The starting design is a 121-residue nanobody modelled against 4a-hydroxytetrahydrobiopterin dehydratase from the Terrabacteria group. It sits on a largely helical face of the target, which it holds mainly through CDR2 and CDR3. All structures and binding effects described here are computed rather than measured.

Target sequence: MDWEERENPKRLVKTFAFPNFREALDFANRVGALAERENHHPRLTVEWGRVTVEWWTHSAGGVTEKDREMARLTDALLQR

Starting nanobody: EVKLVESGGGLVQPGGSLRLSCAASGRTDDILGMGWYRQTPGKQRDLVAGIWLLGYIEYGDSVKGRFTISRDNTKNTVYLQMNSLKPEDTAVYYCAAEVFSRREPRLIIYWGQGTQVTVSS

Backbone model:
């Protein structure tokens, strides 16, 4: 699934599916570690079997190239 | 490249304790988490304990309450304190590091060579 552009604020959104809450939380923690290393942070929503990741640059009020880069890196966390 | 060196395995009686150590070297800035897996002959490696960069800790169900993972201030050395050991804990214990490089972005797991833990009377 590709990242979706949503409004208010303009942002990149993707939902990732997992078998249970533990695996969803594991993924969210990897995104969090990546965010801290890159000093660029998303909104994360963790639910049973699902993580929704939202990237935007708050100071810009929307999507910047850094957000697109973070989206690509987020996808790559699932590649082995 | 990340290299992992384990130490601290050995033979212990049931109910005893051991402490494992694992030191990472090389490109340690790319490590997102470290932990311990164990393996008995003919089976896959099972997660024992993991600690991720931001401090999230996970334990395998069979070791909860008996084993404790920790790390030093550099986050490049992790420890596994194993208490109340049972014969079922007998296995080769492997240190693992989850590495994610921005330059080649994918998750790679590096493994140590393993250290034997044997719990028997």
């Amino acid at each position: 699934m590709d990242w979706e552009e949503r409004e208010n604020p303009k942002r990149l959104v993707k939902t990732f599916a997992f078998p249970n809450f533990r695996e969803a939380l594991d993924f969210a923690n990897r995104v969090g570690a990546l965010a801290e290393r890159e000093n660029h942070h998303p909104r994360l929503t963790v639910e049973w079997g699902r993580v929704t990741v939202e990237w935007w640059t708050h100071s810009a009020g929307g999507v910047t190239e850094k957000d697109r880069e973070m989206a690509r890196l987020t996808d790559a966390l699932l590649q082995r | 490249e990340v290299k992992l060196v384990e130490s601290g395995g050995g033979l212990v009686q049931p109910g005893g304790s051991l402490r494992l150590s694992c030191a990472a070297s090389g490109r340690t800035d790319d490590i997102l988490g470290m932990g311990w897996y164990r393996q008995t002959p003919g089976k896959q490696r099972d997660l024992v304990a993991g600690i991720w960069l931001l401090g999230y800790i996970e334990y395998g169900d069979s070791v909860k309450g008996r084993f404790t993972i920790s790390r030093d201030n550099t986050k490049n050395t992790v420890y596994l304190q194993m208490n109340s050991l049972k014969p079922e804990d007998t296995a080769v214990y492997y240190c693992a590091a989850e590495v994610f490089s921005r330059r080649e972005p994918r998750l790679i797991i590096y493994w140590g060579q393993g250290t034997q833990v044997t719990v028997s009377s």

Numbering is sequential along each chain, with no antibody scheme applied. In CDR2, W52, L53, L54 and Y56 lie along the target between L25 and E36, and E58 pairs with target R22. In CDR3, F100 rests against target L34, L73, A76 and L77, while E98 forms a salt bridge with target R30 and R102 does so with target E38 and E69. Binder P105, R106 and L107 extend the interface to the target's terminal Q79 and R80.

## Round 1: Y56F and P105L

The first substitutions are Y56F in CDR2 and P105L in CDR3, which leave predicted binding about the same. F56 keeps target N29 but loses L25, and L105 keeps target A76 but loses L73, as does binder R102. This packing appears dispensable, and the starting design remains the running best.

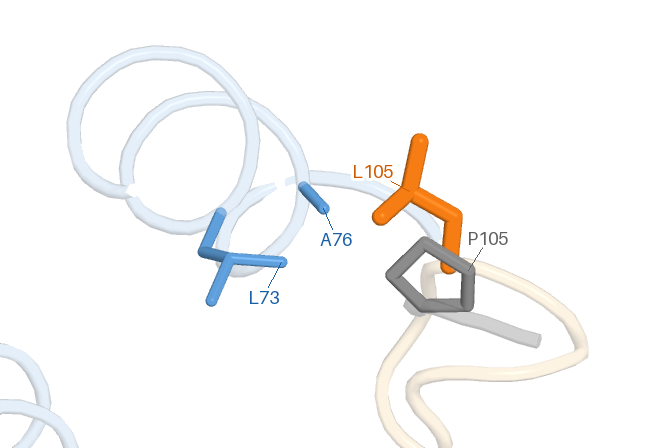
P105L beside target L73 and A76, with the old side chain in gray, the new one in orange and target residues in blue. Each close-up shows one of several predicted models, with close polar atoms joined by dashes; a bond that most other predictions lack is treated as absent in the text.

## Round 2: E58N and F100L

For predicted complex formation, E58N with F100L makes no clear difference, and neither is kept. Neutral N58 gives up the salt bridge to target R22 but also removes a like charge near target D26, effects that may offset each other. L100 loses target L34, while binder D30, L32 and L53 gain contact with target R37.

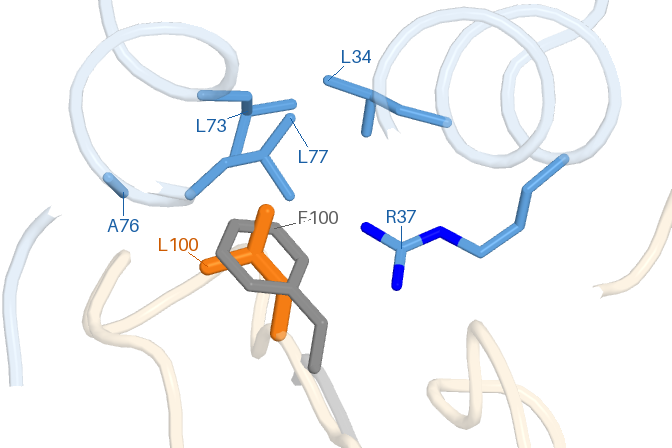
F100L with target L34, R37, L73, A76 and L77.

## Round 3: L54H, E58Q and F100D

The predicted consequence of L54H, E58Q and F100D is greatly weakened binding. The variant cannot be placed reliably on the target and is dropped. Burying aspartate among the target leucines that surround F100 is plausibly costly, but the CDR2 substitutions, which remove a nonpolar side chain and a salt-bridging charge, may contribute.

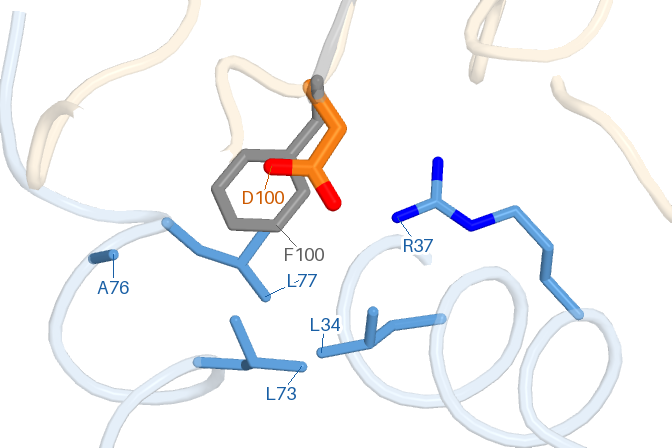
F100D laid onto the earlier design's pose, near target L34, R37, L73, A76 and L77.

## Round 4: F100L

With F100L alone, predicted binding comes out about equal to the running best. Leucine no longer reaches target L34 but retains L73, A76, L77 and the backbone hydrogen bond to R37, which binder D30 and L32 now also contact. The patch seems not to require an aromatic ring. The starting design stands.

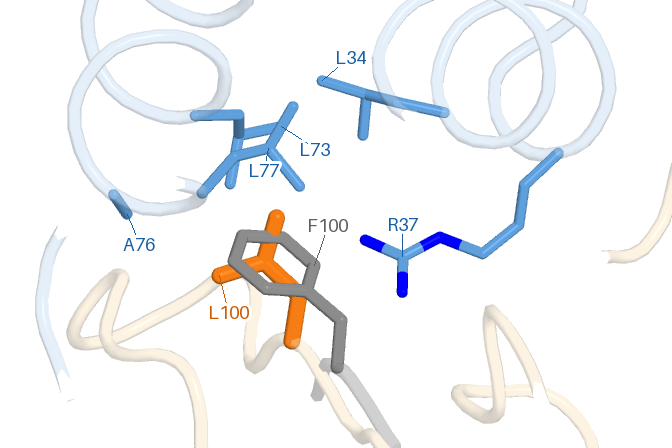
F100L among target L34, R37, L73, A76 and L77.

## Round 5: L32N and L53M

The computed effect of L32N in CDR1 with L53M in CDR2 is strongly unfavorable, and no dependable pose emerges. Beforehand, L32 only grazes target A33, R37 and L77, and L53 rests on A33. A polar amide or a longer, flexible chain may disturb this region or the loops' shape. Both leucines stay.

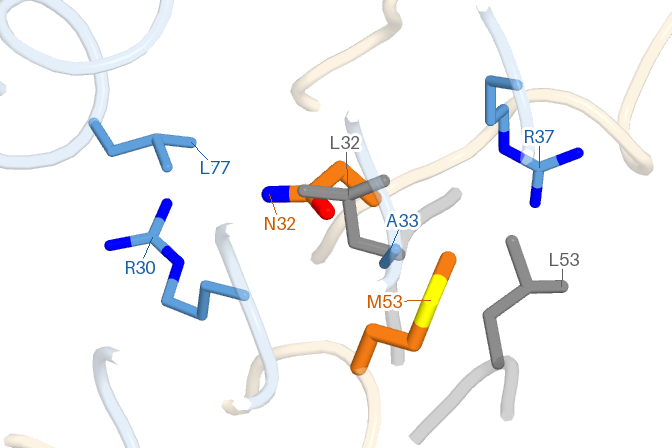
L32N and L53M with target R30, A33, R37 and L77.

## Round 6: L107T

The next substitution, L107T in CDR3, does not appreciably change predicted binding and is not adopted. The backbone-to-backbone hydrogen bond with target Q79 persists, as it needs no particular side chain. Threonine adds a hydrogen bond to the backbone of target L77 and contact with R80, without evident benefit.

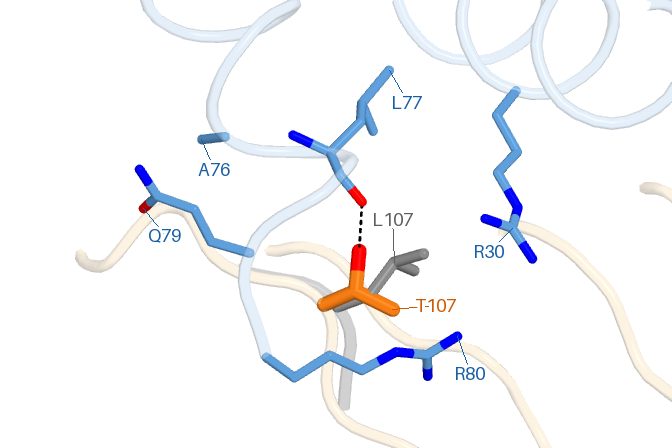
L107T with target R30, A76, L77, Q79 and R80.

## Round 7: L54N

For complex formation, L54N in CDR2 brings a predicted gain and becomes the running best. Asparagine stays against target G32 and A33 but leaves E36. Binder W52 gains target N29, and binder L32 and L53 gain target R37. A compact polar group may suit the helix backbone left accessible by glycine, letting neighboring residues settle closer.

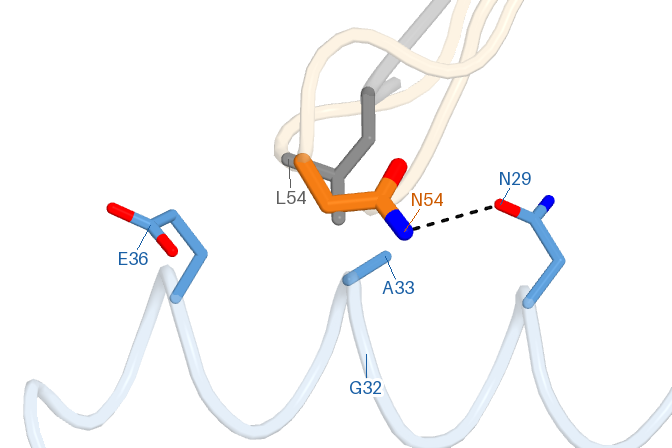
L54N with target N29, G32, A33 and E36.

## Round 8: D30K and L107I

The modelled consequence of D30K in CDR1 with L107I is much weaker binding, with no trustworthy pose, so neither is kept. In the running best, the D30 backbone hydrogen-bonds to target R37, and L107 lies against target R30. Lysine could repel R37, or branched isoleucine could distort CDR3; the two cannot be separated.

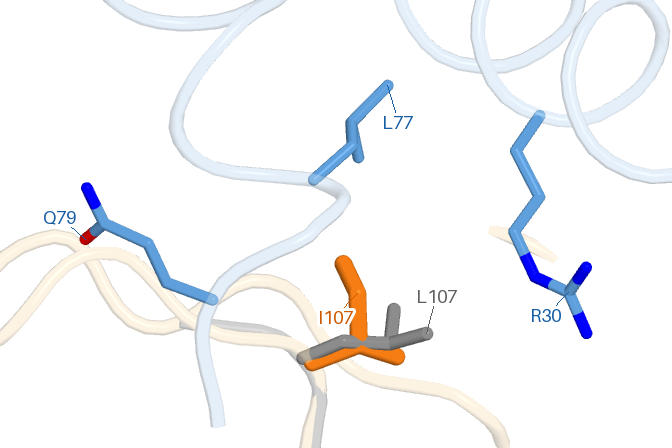
L107I laid onto the earlier design's pose, near target R30, L77 and Q79.

## Round 9: W52L and F100L

With W52L and F100L, predicted binding comes out far stronger than for the running best, and both are carried forward. W52 touches target N29 and A33, whereas L52 lies against N29 and R30. L100 again gives up target L34, which binder L32 now covers, and binder N54 gains a hydrogen bond to the target N29 backbone. Because F100L alone was neutral, the smaller side chain at 52 is the likelier cause, perhaps by seating CDR2 more closely, although that comparison predates L54N.

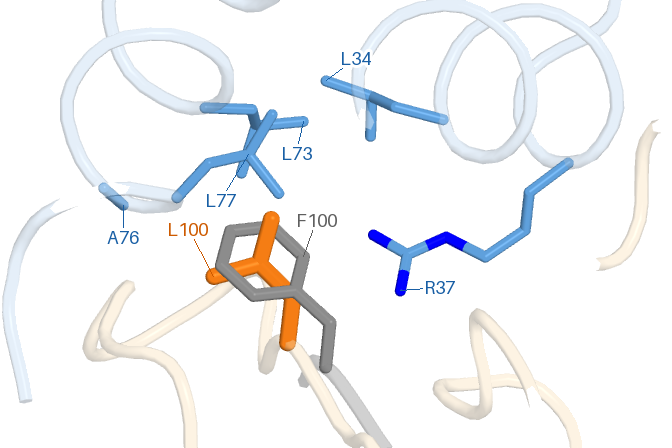
F100L facing target L34, R37, L73, A76 and L77.

## Round 10: L100T

The computed effect of L100T is essentially null, and L100 stays. Threonine keeps the backbone hydrogen bond to target R37 but loses L73, A76 and L77. Binder R102 regains its salt bridge with target E69, which may compensate, though the contacts do not fully explain this tolerance.

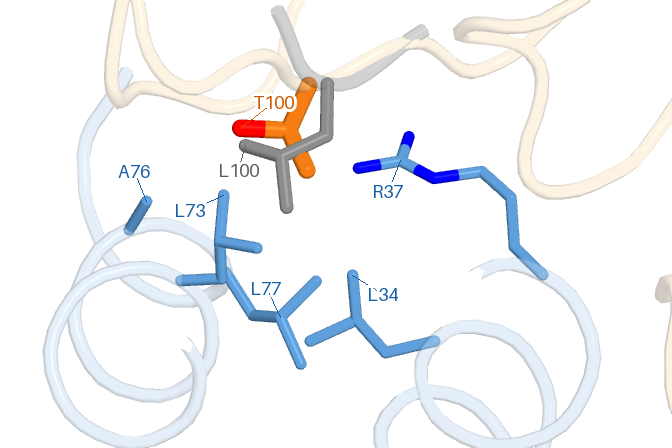
L100T with target L34, R37, L73, A76 and L77.

## Round 11: D30E, L52E and R102V

This round combines D30E, L52E and R102V, which hurt predicted binding severely and are discarded. E30 preserves the backbone bond to target R37, but E52 only brushes target R30 and A33. V102 trades the salt bridge with target E38 for packing against E69 and L73. Hydrogen bonds from binder N54 to target N29 and binder L107 to target Q79 also disappear, suggesting that both loops loosen.

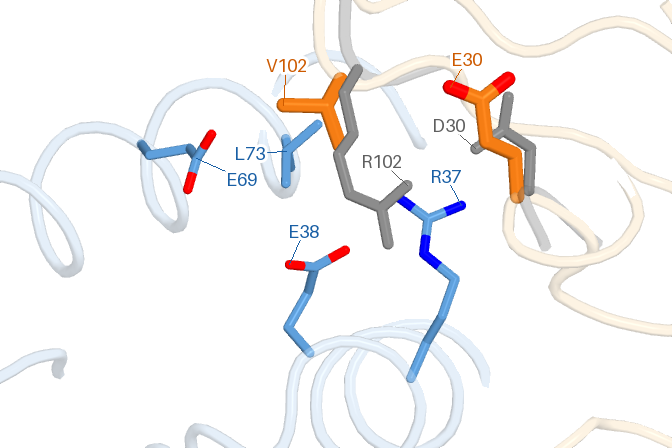
R102V and D30E with target R37, E38, E69 and L73.

## Round 12: D30Y, R102Y and I109D

Together, D30Y, R102Y and I109D give a predicted gain in complex formation and enter the running best. Y30 keeps the backbone bond to target R37. Y102 replaces the salt bridge to target E38 with a hydrogen bond, lies against E38 and L73, and removes a positive charge near R37. In CDR3, where I109 scarcely meets target R80, D109 forms a salt bridge, and binder E98 joins it. Better charge matching with the target's arginines is a reasonable explanation, but no single substitution can be credited.

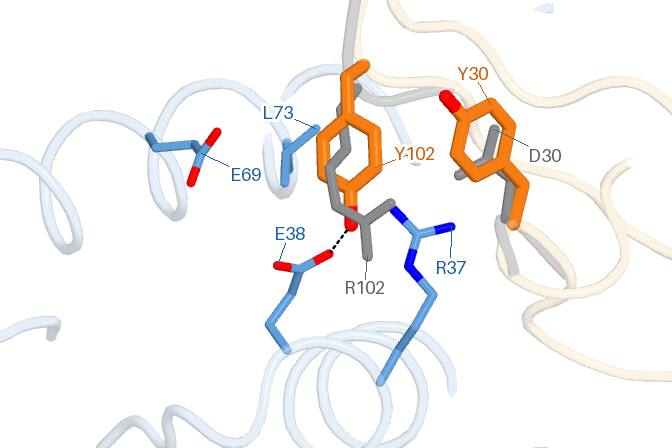
R102Y and D30Y with target R37, E38, E69 and L73.

## Round 13: Y56T

The predicted consequence of Y56T is sharply weakened binding, so Y56 is retained. Threonine still touches target N29 and even hydrogen-bonds to it, but binder N54 loses a hydrogen bond to that residue and binder L32 leaves target L34. Since phenylalanine was tolerated in round 1, the ring probably matters more than the hydroxyl.

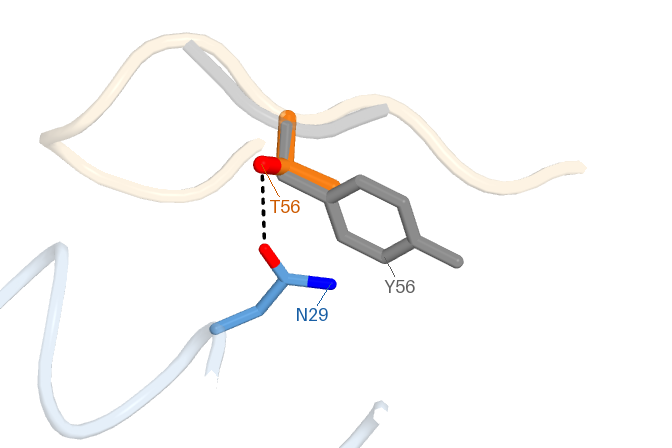
Y56T beside target N29.

## Round 14: Y56Q and R106E

With Y56Q and R106E, predicted binding comes out far weaker than for the running best, and the variant, lacking a reliable pose, is dropped. Glutamine removes the ring from target N29, and glutamate reverses the charge beside target Q79 and R80. Round 13 suggests that losing the ring could suffice, leaving the effect of R106E unresolved.

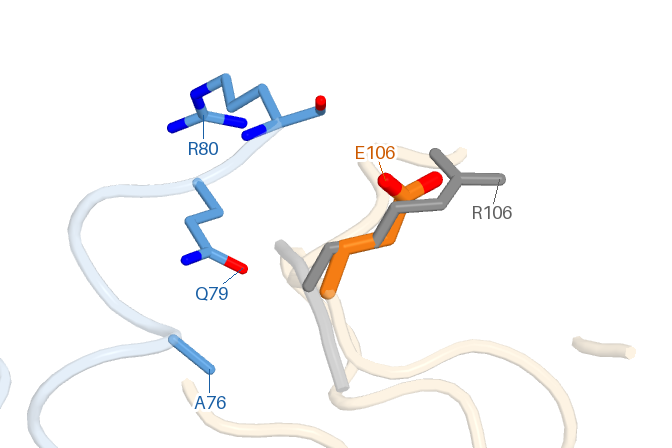
R106E laid onto the earlier design's pose, near target A76, Q79 and R80.

## Round 15: L52W and L100I

The computed effect of L52W with L100I is strongly unfavorable, and both leucines remain. W52 contacts target R30 and A33 but not N29. I100 loses target L73 and the backbone bond to R37, and only skims A76 and L77. Renewed bulk at 52 would fit round 9, though branching close to the backbone at 100 may also interfere.

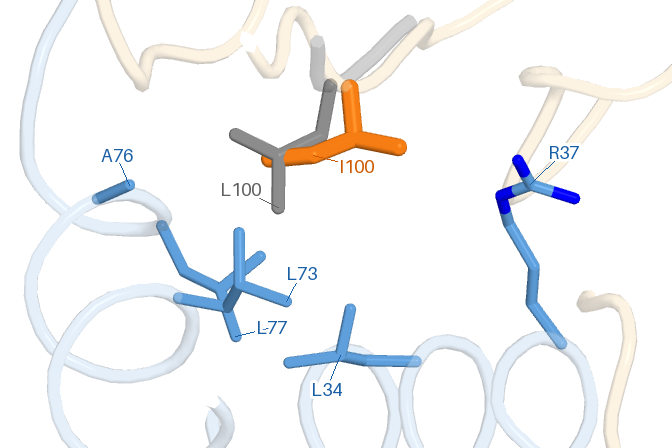
L100I with target L34, R37, L73, A76 and L77.

## Round 16: E98L and Y102F

Next come E98L and Y102F in CDR3, which greatly hurt predicted binding and are not kept. No credible pose is obtained. Leucine cannot reproduce the salt bridges of E98 to target R30 and R80, and phenylalanine lacks a hydroxyl to bond with target E38. The lost charge seems the larger change, but it is not tested alone.

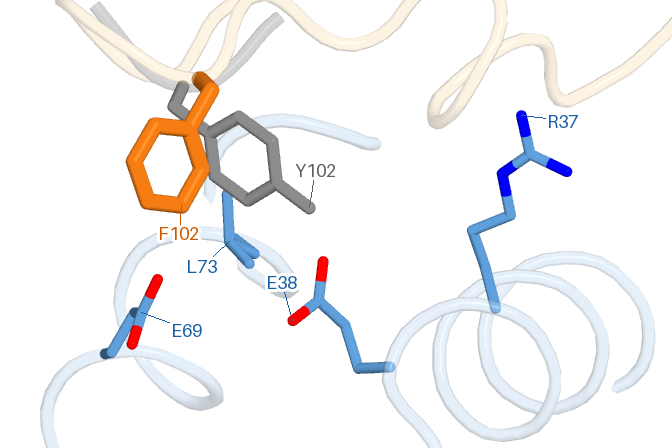
Y102F with target R37, E38, E69 and L73.

## Round 17: Y102K

For predicted complex formation, Y102K makes little difference, and Y102 stays. Lysine exchanges the tyrosine's hydrogen bond and packing for salt bridges with target E38 and E69, while approaching the like charge of target K66. Binder L100 regains target L77. The two ways of engaging this acidic patch appear comparable.

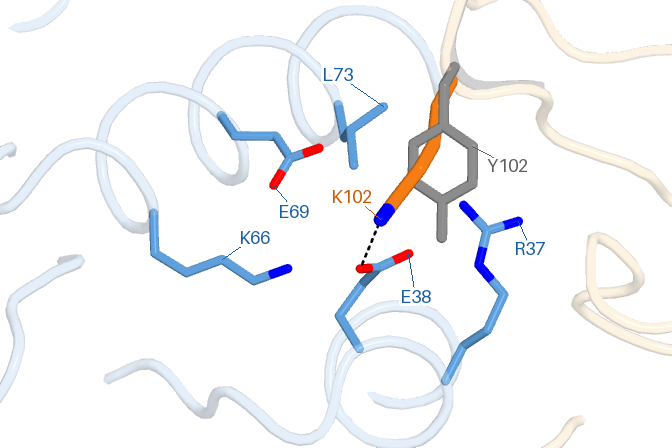
Y102K with target R37, E38, K66, E69 and L73.

## The final design

The best design overall is that of round 12, carrying D30Y, W52L, L54N, F100L, R102Y and I109D. Its interface is modelled with confidence, and its predicted binding is far better than that of the start.

Final nanobody: EVKLVESGGGLVQPGGSLRLSCAASGRTDYILGMGWYRQTPGKQRDLVAGILLNGYIEYGDSVKGRFTISRDNTKNTVYLQMNSLKPEDTAVYYCAAEVLSYREPRLIDYWGQGTQVTVSS

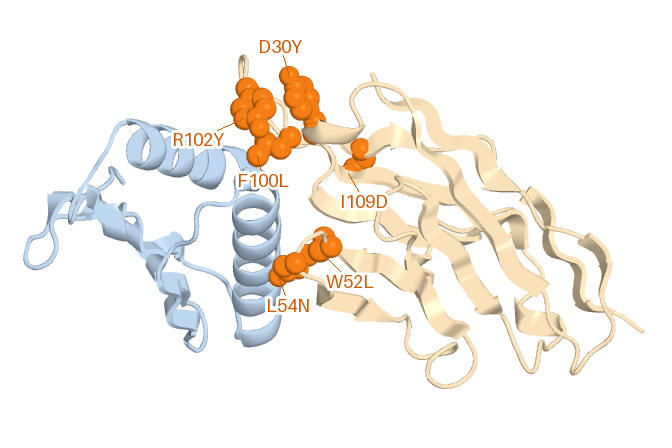
The final complex, with the target in pale blue, the binder in pale orange and side chains that differ from the start as orange spheres.

## What the predictions favor

Along the target helix from N29 to R37, the predictions favor a binder with leucine rather than tryptophan at 52, a hydrogen-bonding asparagine at 54 and an aromatic ring at 56. Binder L32 and L53 supply nonpolar packing, and the binder backbone at 30 and 100 engages target R37.

In CDR3, they favor acidic side chains at 98 and 109, facing target R30 and R80. Leucine at 100 suits the patch around target L73 and A76, although phenylalanine and threonine each match it in the backgrounds tested. Position 102 accepts tyrosine or lysine as a partner for target E38, and 107 holds target Q79 through its backbone.

The clearest change to avoid is loss of the ring at 56. Evidence from combined substitutions also argues against acids at 52 or 100, lysine at 30, asparagine at 32 and removal of the charge at 98.